User: The target is a DUF1801 domain-containing protein from Seonamhaeicola.

Target: MNQTEPYQSIMLYVRDIIQNTLPEVQEKYNYGIPFYHYKGKPFIYLNILKRTNFVDVAFVKGVLMKDQFPQLKDYNNRKNVRSMQYTSIESINQQELSKIINTAAKTY

Starting nanobody, numbered sequentially along the chain: DVQLQASGGGSVQAGGSLRLSCVASQNISGIKLLGWYRQVPGSQRERVALIVGTSILYAGSVEGRFTISRDNAKNSIYLQMNNLKPEDSAVYYCRAVSRGSYWGQGTQVTVSS

Predicted complex (target, then binder):
Amino acid sequence: MNQTEPYQSIMLYVRDIIQNTLPEVQEKYNYGIPFYHYKGKPFIYLNILKRTNFVDVAFVKGVLMKDQFPQLKDYNNRKNVRSMQYTSIESINQQELSKIINTAAKTY
Amino acid sequence: DVQLQASGGGSVQAGGSLRLSCVASQNISGIKLLGWYRQVPGSQRERVALIVGTSILYAGSVEGRFTISRDNAKNSIYLQMNNLKPEDSAVYYCRAVSRGSYWGQGTQVTVSS
Repeated sequence: MNQTEPYQSIMLYVRDIIQNTLPEVQEKYNYGIPFYHYKGKPFIYLNILKRTNFVDVAFVKGVLMKDQFPQLKDYNNRKNVRSMQYTSIESINQQELSKIINTAAKTY
Repeated sequence: DVQLQASGGGSVQAGGSLRLSCVASQNISGIKLLGWYRQVPGSQRERVALIVGTSILYAGSVEGRFTISRDNAKNSIYLQMNNLKPEDSAVYYCRAVSRGSYWGQGTQVTVSS
């Protein structure tokens, strides 16, 4: 995971939250983008959309949680993927993100 | 809300060592990012060494020579600087990030050839 600041710090802190919340996830890289697999399936991926200046924390089955977590964003009219989006490490609420991760895990 | 007090700077010959300390006013166990930055006058502060969650990052110019560590019981972070070079001369600032970003007052490191 090699990115410019602030994105590298955000991505490292989010990775730490994911791995501490759900230690059985497997981290994989695809063209420099970290993907997290749970029970052998894609679960979360992290992306930087540089024209929008945020780190996108994308839940592959995020649509299943949209009523519980209305803060999950849908850009580009994605059918299933919903995201938490962060522009700074200060804005990351660890307890909130952990709760979303645990809820997402229950859909697998 | 976090106050940081940096110390341990000084003058040293090239090849020497210094240990910087930074004491926080509050418990650091839940801090998102702890780190050391440095600044030469007229330049931006540059990242030296960070603890982000369980990850540790070093600037390439200091990797293998500098070691960041923490002692949660003392609310402190440290920077052990070995094999110092003249280009390491700078004011070193510690940083803590929680809900906001907080900086120490700086400590001067001067390395003579």

Advisor: All structures and outcomes here come from comparing computed models of the complex, and none is measured.

User: What does S55→R/R99→K do to the binder?

Advisor: Binder S55, in CDR2, hydrogen-bonds to target R15, while R99, in CDR3, only grazes target E90. The design ranks better and becomes the running best.

R55 forms a salt bridge with target D16 and hydrogen-bonds to its backbone and to Q19 and N20. K99 stays peripheral. The pose shifts: binder L33 gains target S9, Y37 gains E5 and T54 gains N20, while binder R47 loses its bonds to E5 and Q8, and L57 leaves Q8. A long, positive side chain plausibly suits this acidic and polar stretch of helix, though neither replacement is tested alone.

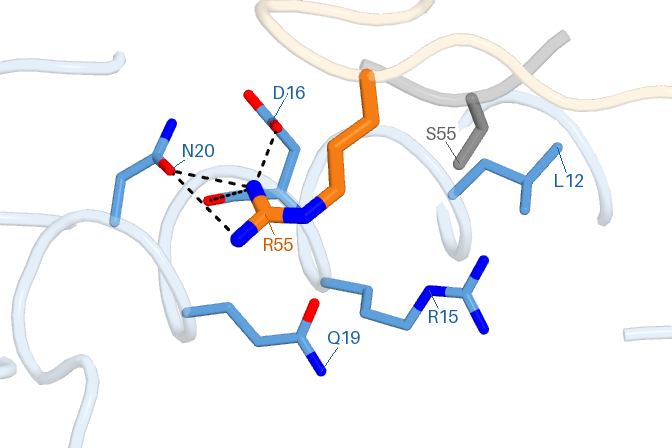
S55→R beside target D16, Q19 and N20, with the old side chain gray, the new one orange and target residues blue. These views use one predicted model apiece and draw its polar contacts as dashes; a bond that most other predictions lack is treated as absent in the text.

User: What about L57→V/S101→T?

Advisor: Binder L57, in CDR2, rests against target L12, and S101, in CDR3, against target E90. The modelled interface improves, so both replacements join the running best. V57 keeps the L12 contact, and T101 hydrogen-bonds to E90. The new bond may help, as may the more compact valine, but their contributions cannot be separated.

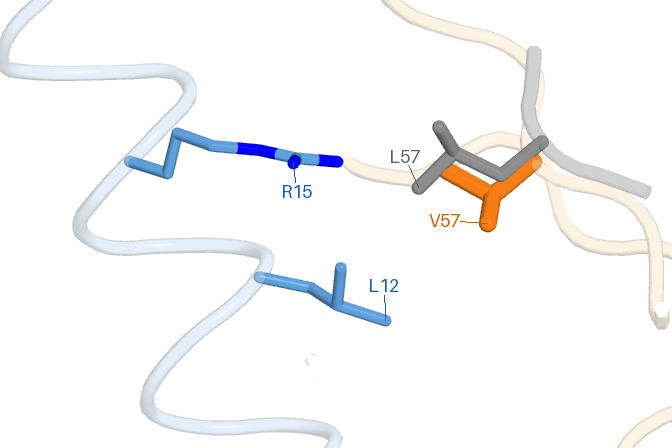
L57→V near target L12 and R15.

User: How does K32→V/R55→T fare?

Advisor: Binder K32, in CDR1, lies against target Y13 and I89 and hydrogen-bonds to the backbone of I89, E90 and I92. Binder R55 holds target D16, Q19 and N20. This design ranks far worse than the running best, with no reliable placement on the target. Valine cannot reproduce lysine's side-chain bonds and threonine lacks arginine's reach, so both anchors probably suffer.

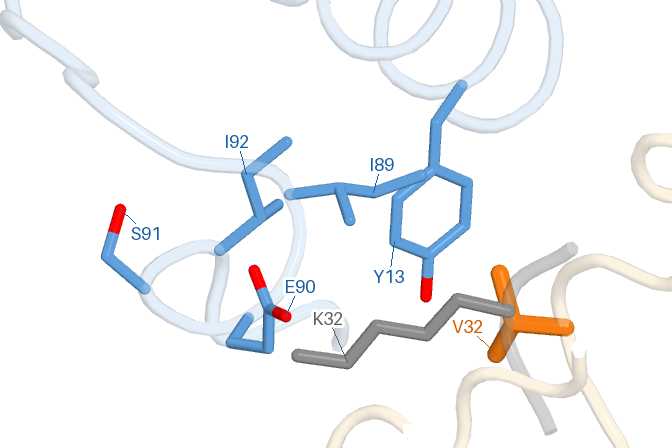
K32→V with target Y13, I89, E90 and I92.

User: And L33→S/G53→K?

Advisor: Binder L33 packs against target S9 and I89, and G53 skims target Y13 and D16. The modelled interface deteriorates sharply, leaving the pose too uncertain to read. Serine likely gives up nonpolar packing, while lysine may crowd a turn suited to glycine.

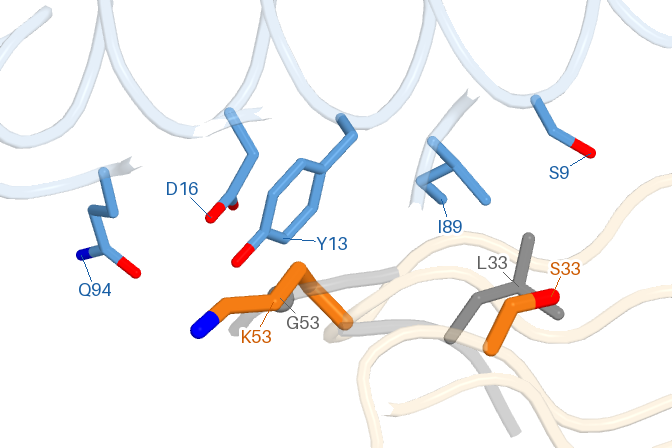
L33→S/G53→K with target S9, Y13, D16 and I89.

User: What happens with R55→T/G100→N?

Advisor: Binder R55 bonds to target D16, Q19 and N20, whereas G100 hardly meets target E90. The design ranks worse. T55 keeps only a hydrogen bond to D16, and N100 remains marginal, so losing arginine's network is the likely cost. The same threonine fares much worse alongside K32→V, which suggests that K32 matters in its own right.

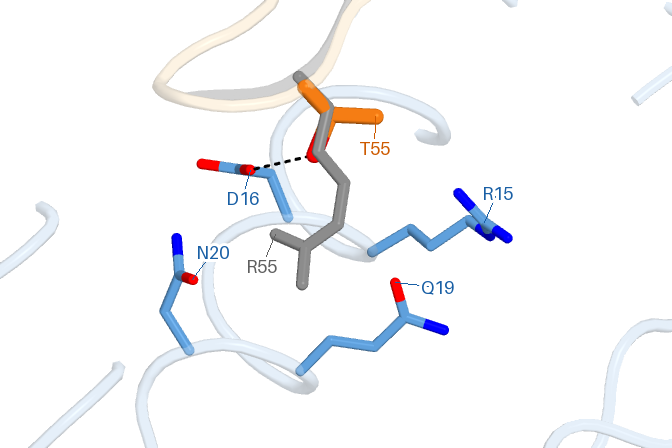
R55→T beside target D16, Q19 and N20.

User: What does G53→S/T54→I do?

Advisor: Binder G53 lightly touches target Y13 and D16. Binder T54 hydrogen-bonds to target D16 and N20, and its backbone also bonds to D16. The modelled interface deteriorates. S53 only brushes D16 and N20, and I54 finds no lasting contact, although binder V52 now reaches D16. Isoleucine has no hydroxyl, which probably makes it a poor partner for this polar patch.

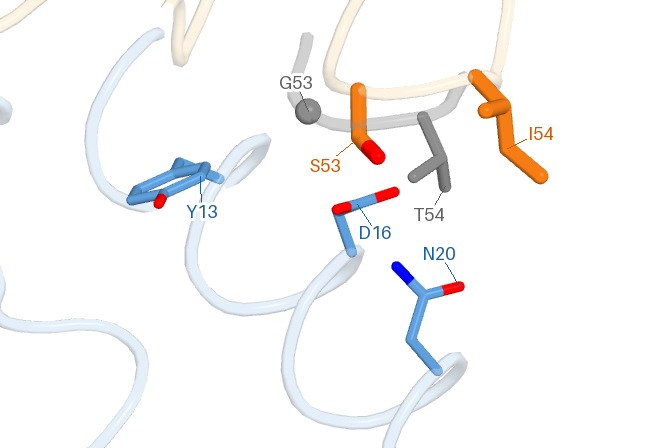
G53→S/T54→I near target Y13, D16 and N20.

User: How about T54→N/V97→I?

Advisor: Binder T54 bonds to target D16 and N20, and V97, in CDR3, sits against target I89 and E90. The pair ranks far worse. N54 merely grazes D16, while I97 keeps valine's partners. The lost bonds at 54 are the likelier cause, suggesting that polarity without threonine's shape is not enough, though added bulk at 97 may contribute.

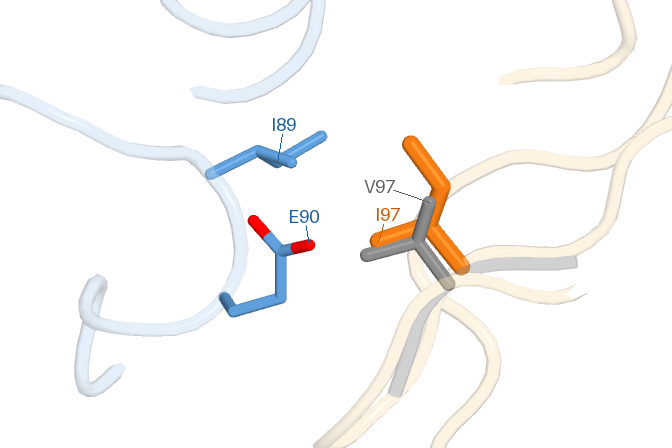
V97→I beside target I89 and E90.

User: What comes of V52→N/R55→K?

Advisor: Binder V52 covers target L12 and Y13, and R55 engages target D16, Q19 and N20. The modelled interface deteriorates greatly, and no dependable pose emerges. Asparagine probably suits the hydrophobic patch poorly. Lysine keeps the charge but lacks arginine's broad hydrogen-bonding head.

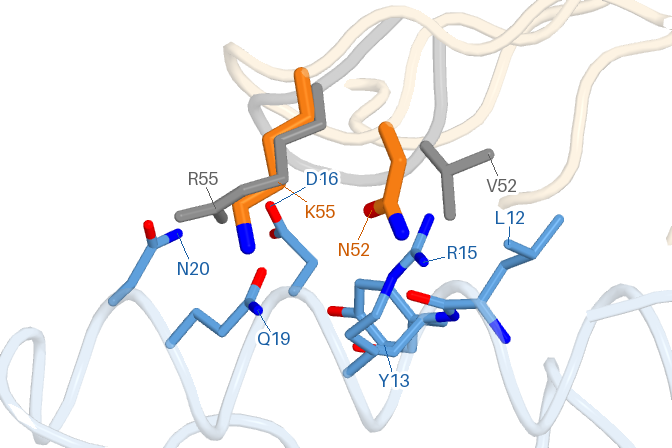
V52→N/R55→K laid onto the earlier pose, with target L12, Y13, D16, Q19 and N20.

User: And R55→V/G100→R?

Advisor: Binder R55 spans target D16, Q19 and N20, with G100 at the fringe of target E90. This ranks worse. V55 scarcely reaches D16, and R100 scarcely reaches E90, although binder T101 gains a backbone hydrogen bond to E90. An arginine at 100 apparently cannot make up for the one lost at 55.

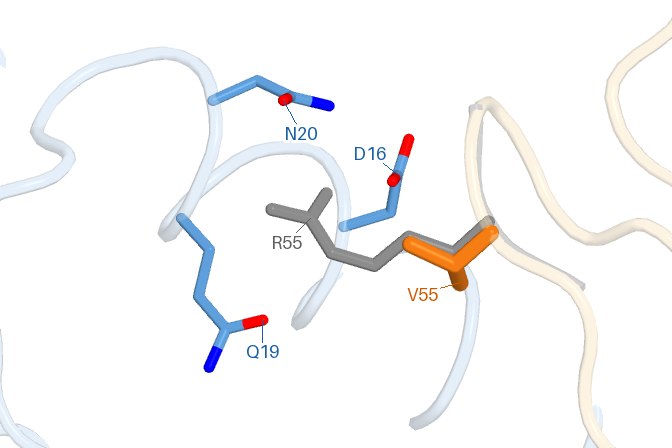
R55→V near target D16, Q19 and N20.

User: What about R95→Y/K99→H?

Advisor: In the running best, binder R95 hydrogen-bonds to target S9, and K99 brushes target E90. The design ranks far worse. Y95 bonds to target D16 instead, and H99 has no stable partner. In the binder's framework, Y37 loses its bond to S9 and R47 its packing against Q8. Together these changes suggest that the nanobody settles into a less favorable position.

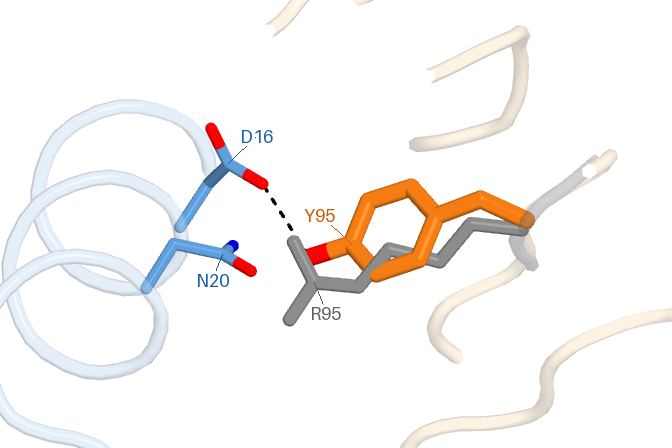
R95→Y near target D16 and N20, with the old binder laid onto the new pose.

User: How does K32→H/R55→V compare?

Advisor: Binder K32 touches target Y13 and bonds to the backbone of I89, E90 and I92, while R55 bonds to target D16, Q19 and N20. The modelled interface deteriorates severely, and the placement becomes uncertain. R55→V costs less when paired with G100→R, so histidine is implicated, perhaps because it is too short to reach that backbone.

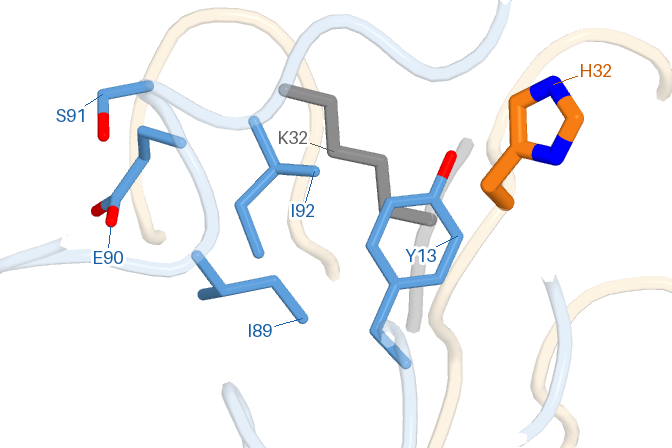
K32→H laid onto the earlier pose, with target Y13, I89, E90 and I92.

User: What happens with V52→Y/K99→R?

Advisor: Binder V52 nestles against target L12 and Y13, and K99 skims target E90. The result ranks far worse. Y52 contacts S9 and L12, leaving Y13, while R99 stays peripheral. Binder L33 loses target S9, and Y37 loses both its bond and its packing with target E5. The large ring seems to displace neighboring contacts.

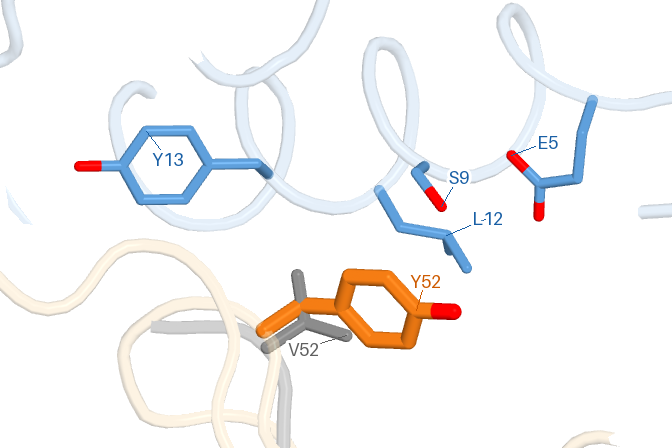
V52→Y among target E5, S9, L12 and Y13.

User: And L33→I/R55→Y?

Advisor: Binder L33 leans on target S9 and I89, and R55 pairs with target D16 while bonding to Q19 and N20. The modelled interface deteriorates steeply, with no trustworthy pose. Tyrosine cannot form the salt bridge, and isoleucine branches closer to the backbone than leucine, which may spoil the fit. Either could be responsible.

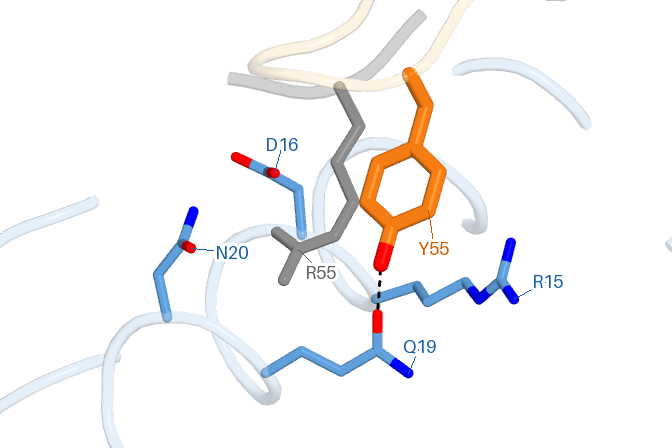
R55→Y beside target R15, D16, Q19 and N20.

User: What does K32→H/V97→T do?

Advisor: Binder K32 contacts target Y13, I89, E90 and I92, and V97 shares I89 and E90. This design ranks far worse and cannot be placed reliably. R55 is intact here, which again points to a need for K32, although a polar threonine beside I89 may also hurt.

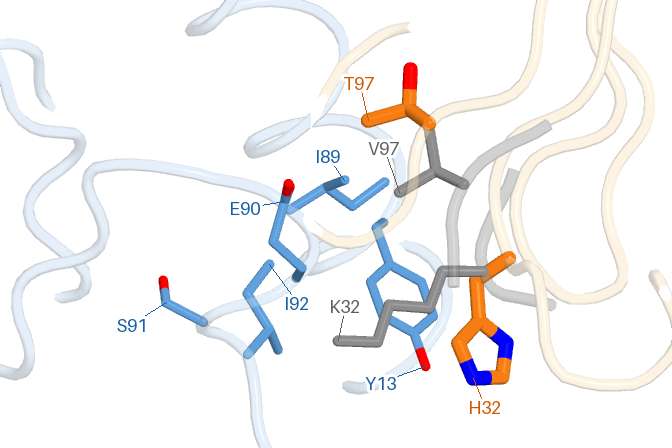
K32→H/V97→T with target Y13, I89, E90 and I92.

User: How about L33→Y/S98→R?

Advisor: Binder L33 sits against target S9 and I89, while S98 has only a glancing contact with target E90. The modelled interface deteriorates heavily, and the pose is unresolved, so no contacts explain the result. Tyrosine may be too bulky for leucine's space, but an effect of R98 cannot be excluded.

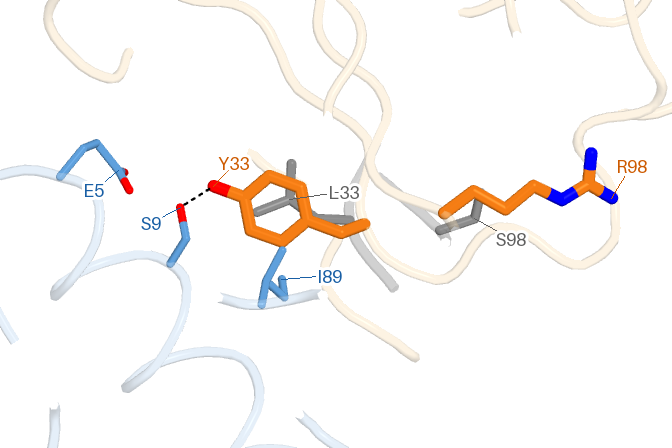
L33→Y/S98→R near target E5, S9 and I89.

User: What comes of V52→F/V97→W?

Advisor: Binder V52 meets target L12 and Y13, and V97 meets target I89 and E90. The design ranks far worse, without a credible pose. Both replacements remain hydrophobic, so size is the likely problem at one or both sites.

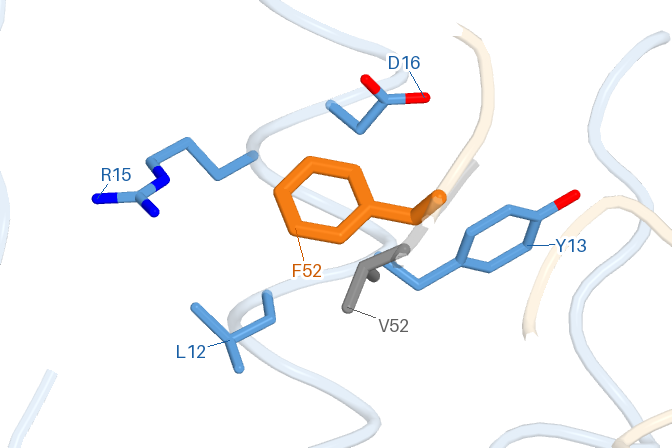
V52→F laid onto the earlier pose, with target L12, Y13, R15 and D16.

User: Which design is best overall, and what does this target want?

Advisor: The best carries S55→R/L57→V/R99→K/S101→T. It ranks far better than the start, and its interface is predicted with confidence.

Sequence: DVQLQASGGGSVQAGGSLRLSCVASQNISGIKLLGWYRQVPGSQRERVALIVGTRIVYAGSVEGRFTISRDNAKNSIYLQMNNLKPEDSAVYYCRAVSKGTYWGQGTQVTVSS

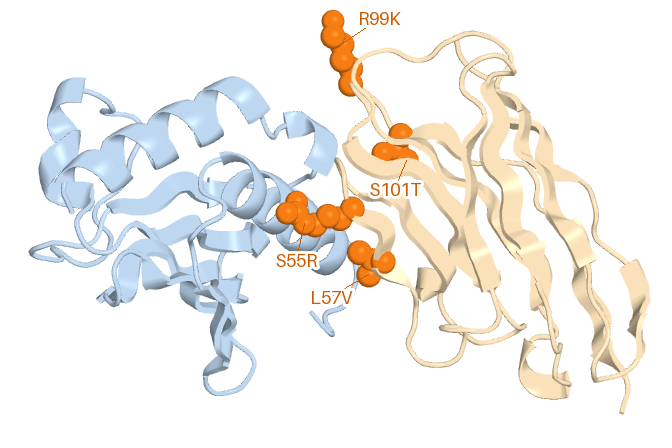
The whole complex, with the target pale blue, the binder pale orange and side chains that differ from the start as orange spheres.

Because replacements come in pairs, the preferences at single positions are inferences. The predictions favor polar anchors on either side of a compact hydrophobic center. On one side, binder K32 reaches the target backbone at I89, E90 and I92. On the other, the hydroxyl of binder T54 and the long, positive R55 engage the target's D16, Q19 and N20 patch.

Between them, modest aliphatic side chains at binder L33, V52, V57 and V97 cover target L12, Y13 and I89. Around the edge, binder Y37 and R95 supply hydrogen bonds to target S9, Y37 also to E5, and T101 to E90, while R47 rests on Q8.

The predictions disfavor shortening binder K32 or R55, replacing T54, enlarging G53, or putting aromatic or polar side chains at 33, 52 or 97. Binder positions 98 to 100 make little contact, and no design suggests a gain from adding positive charge there.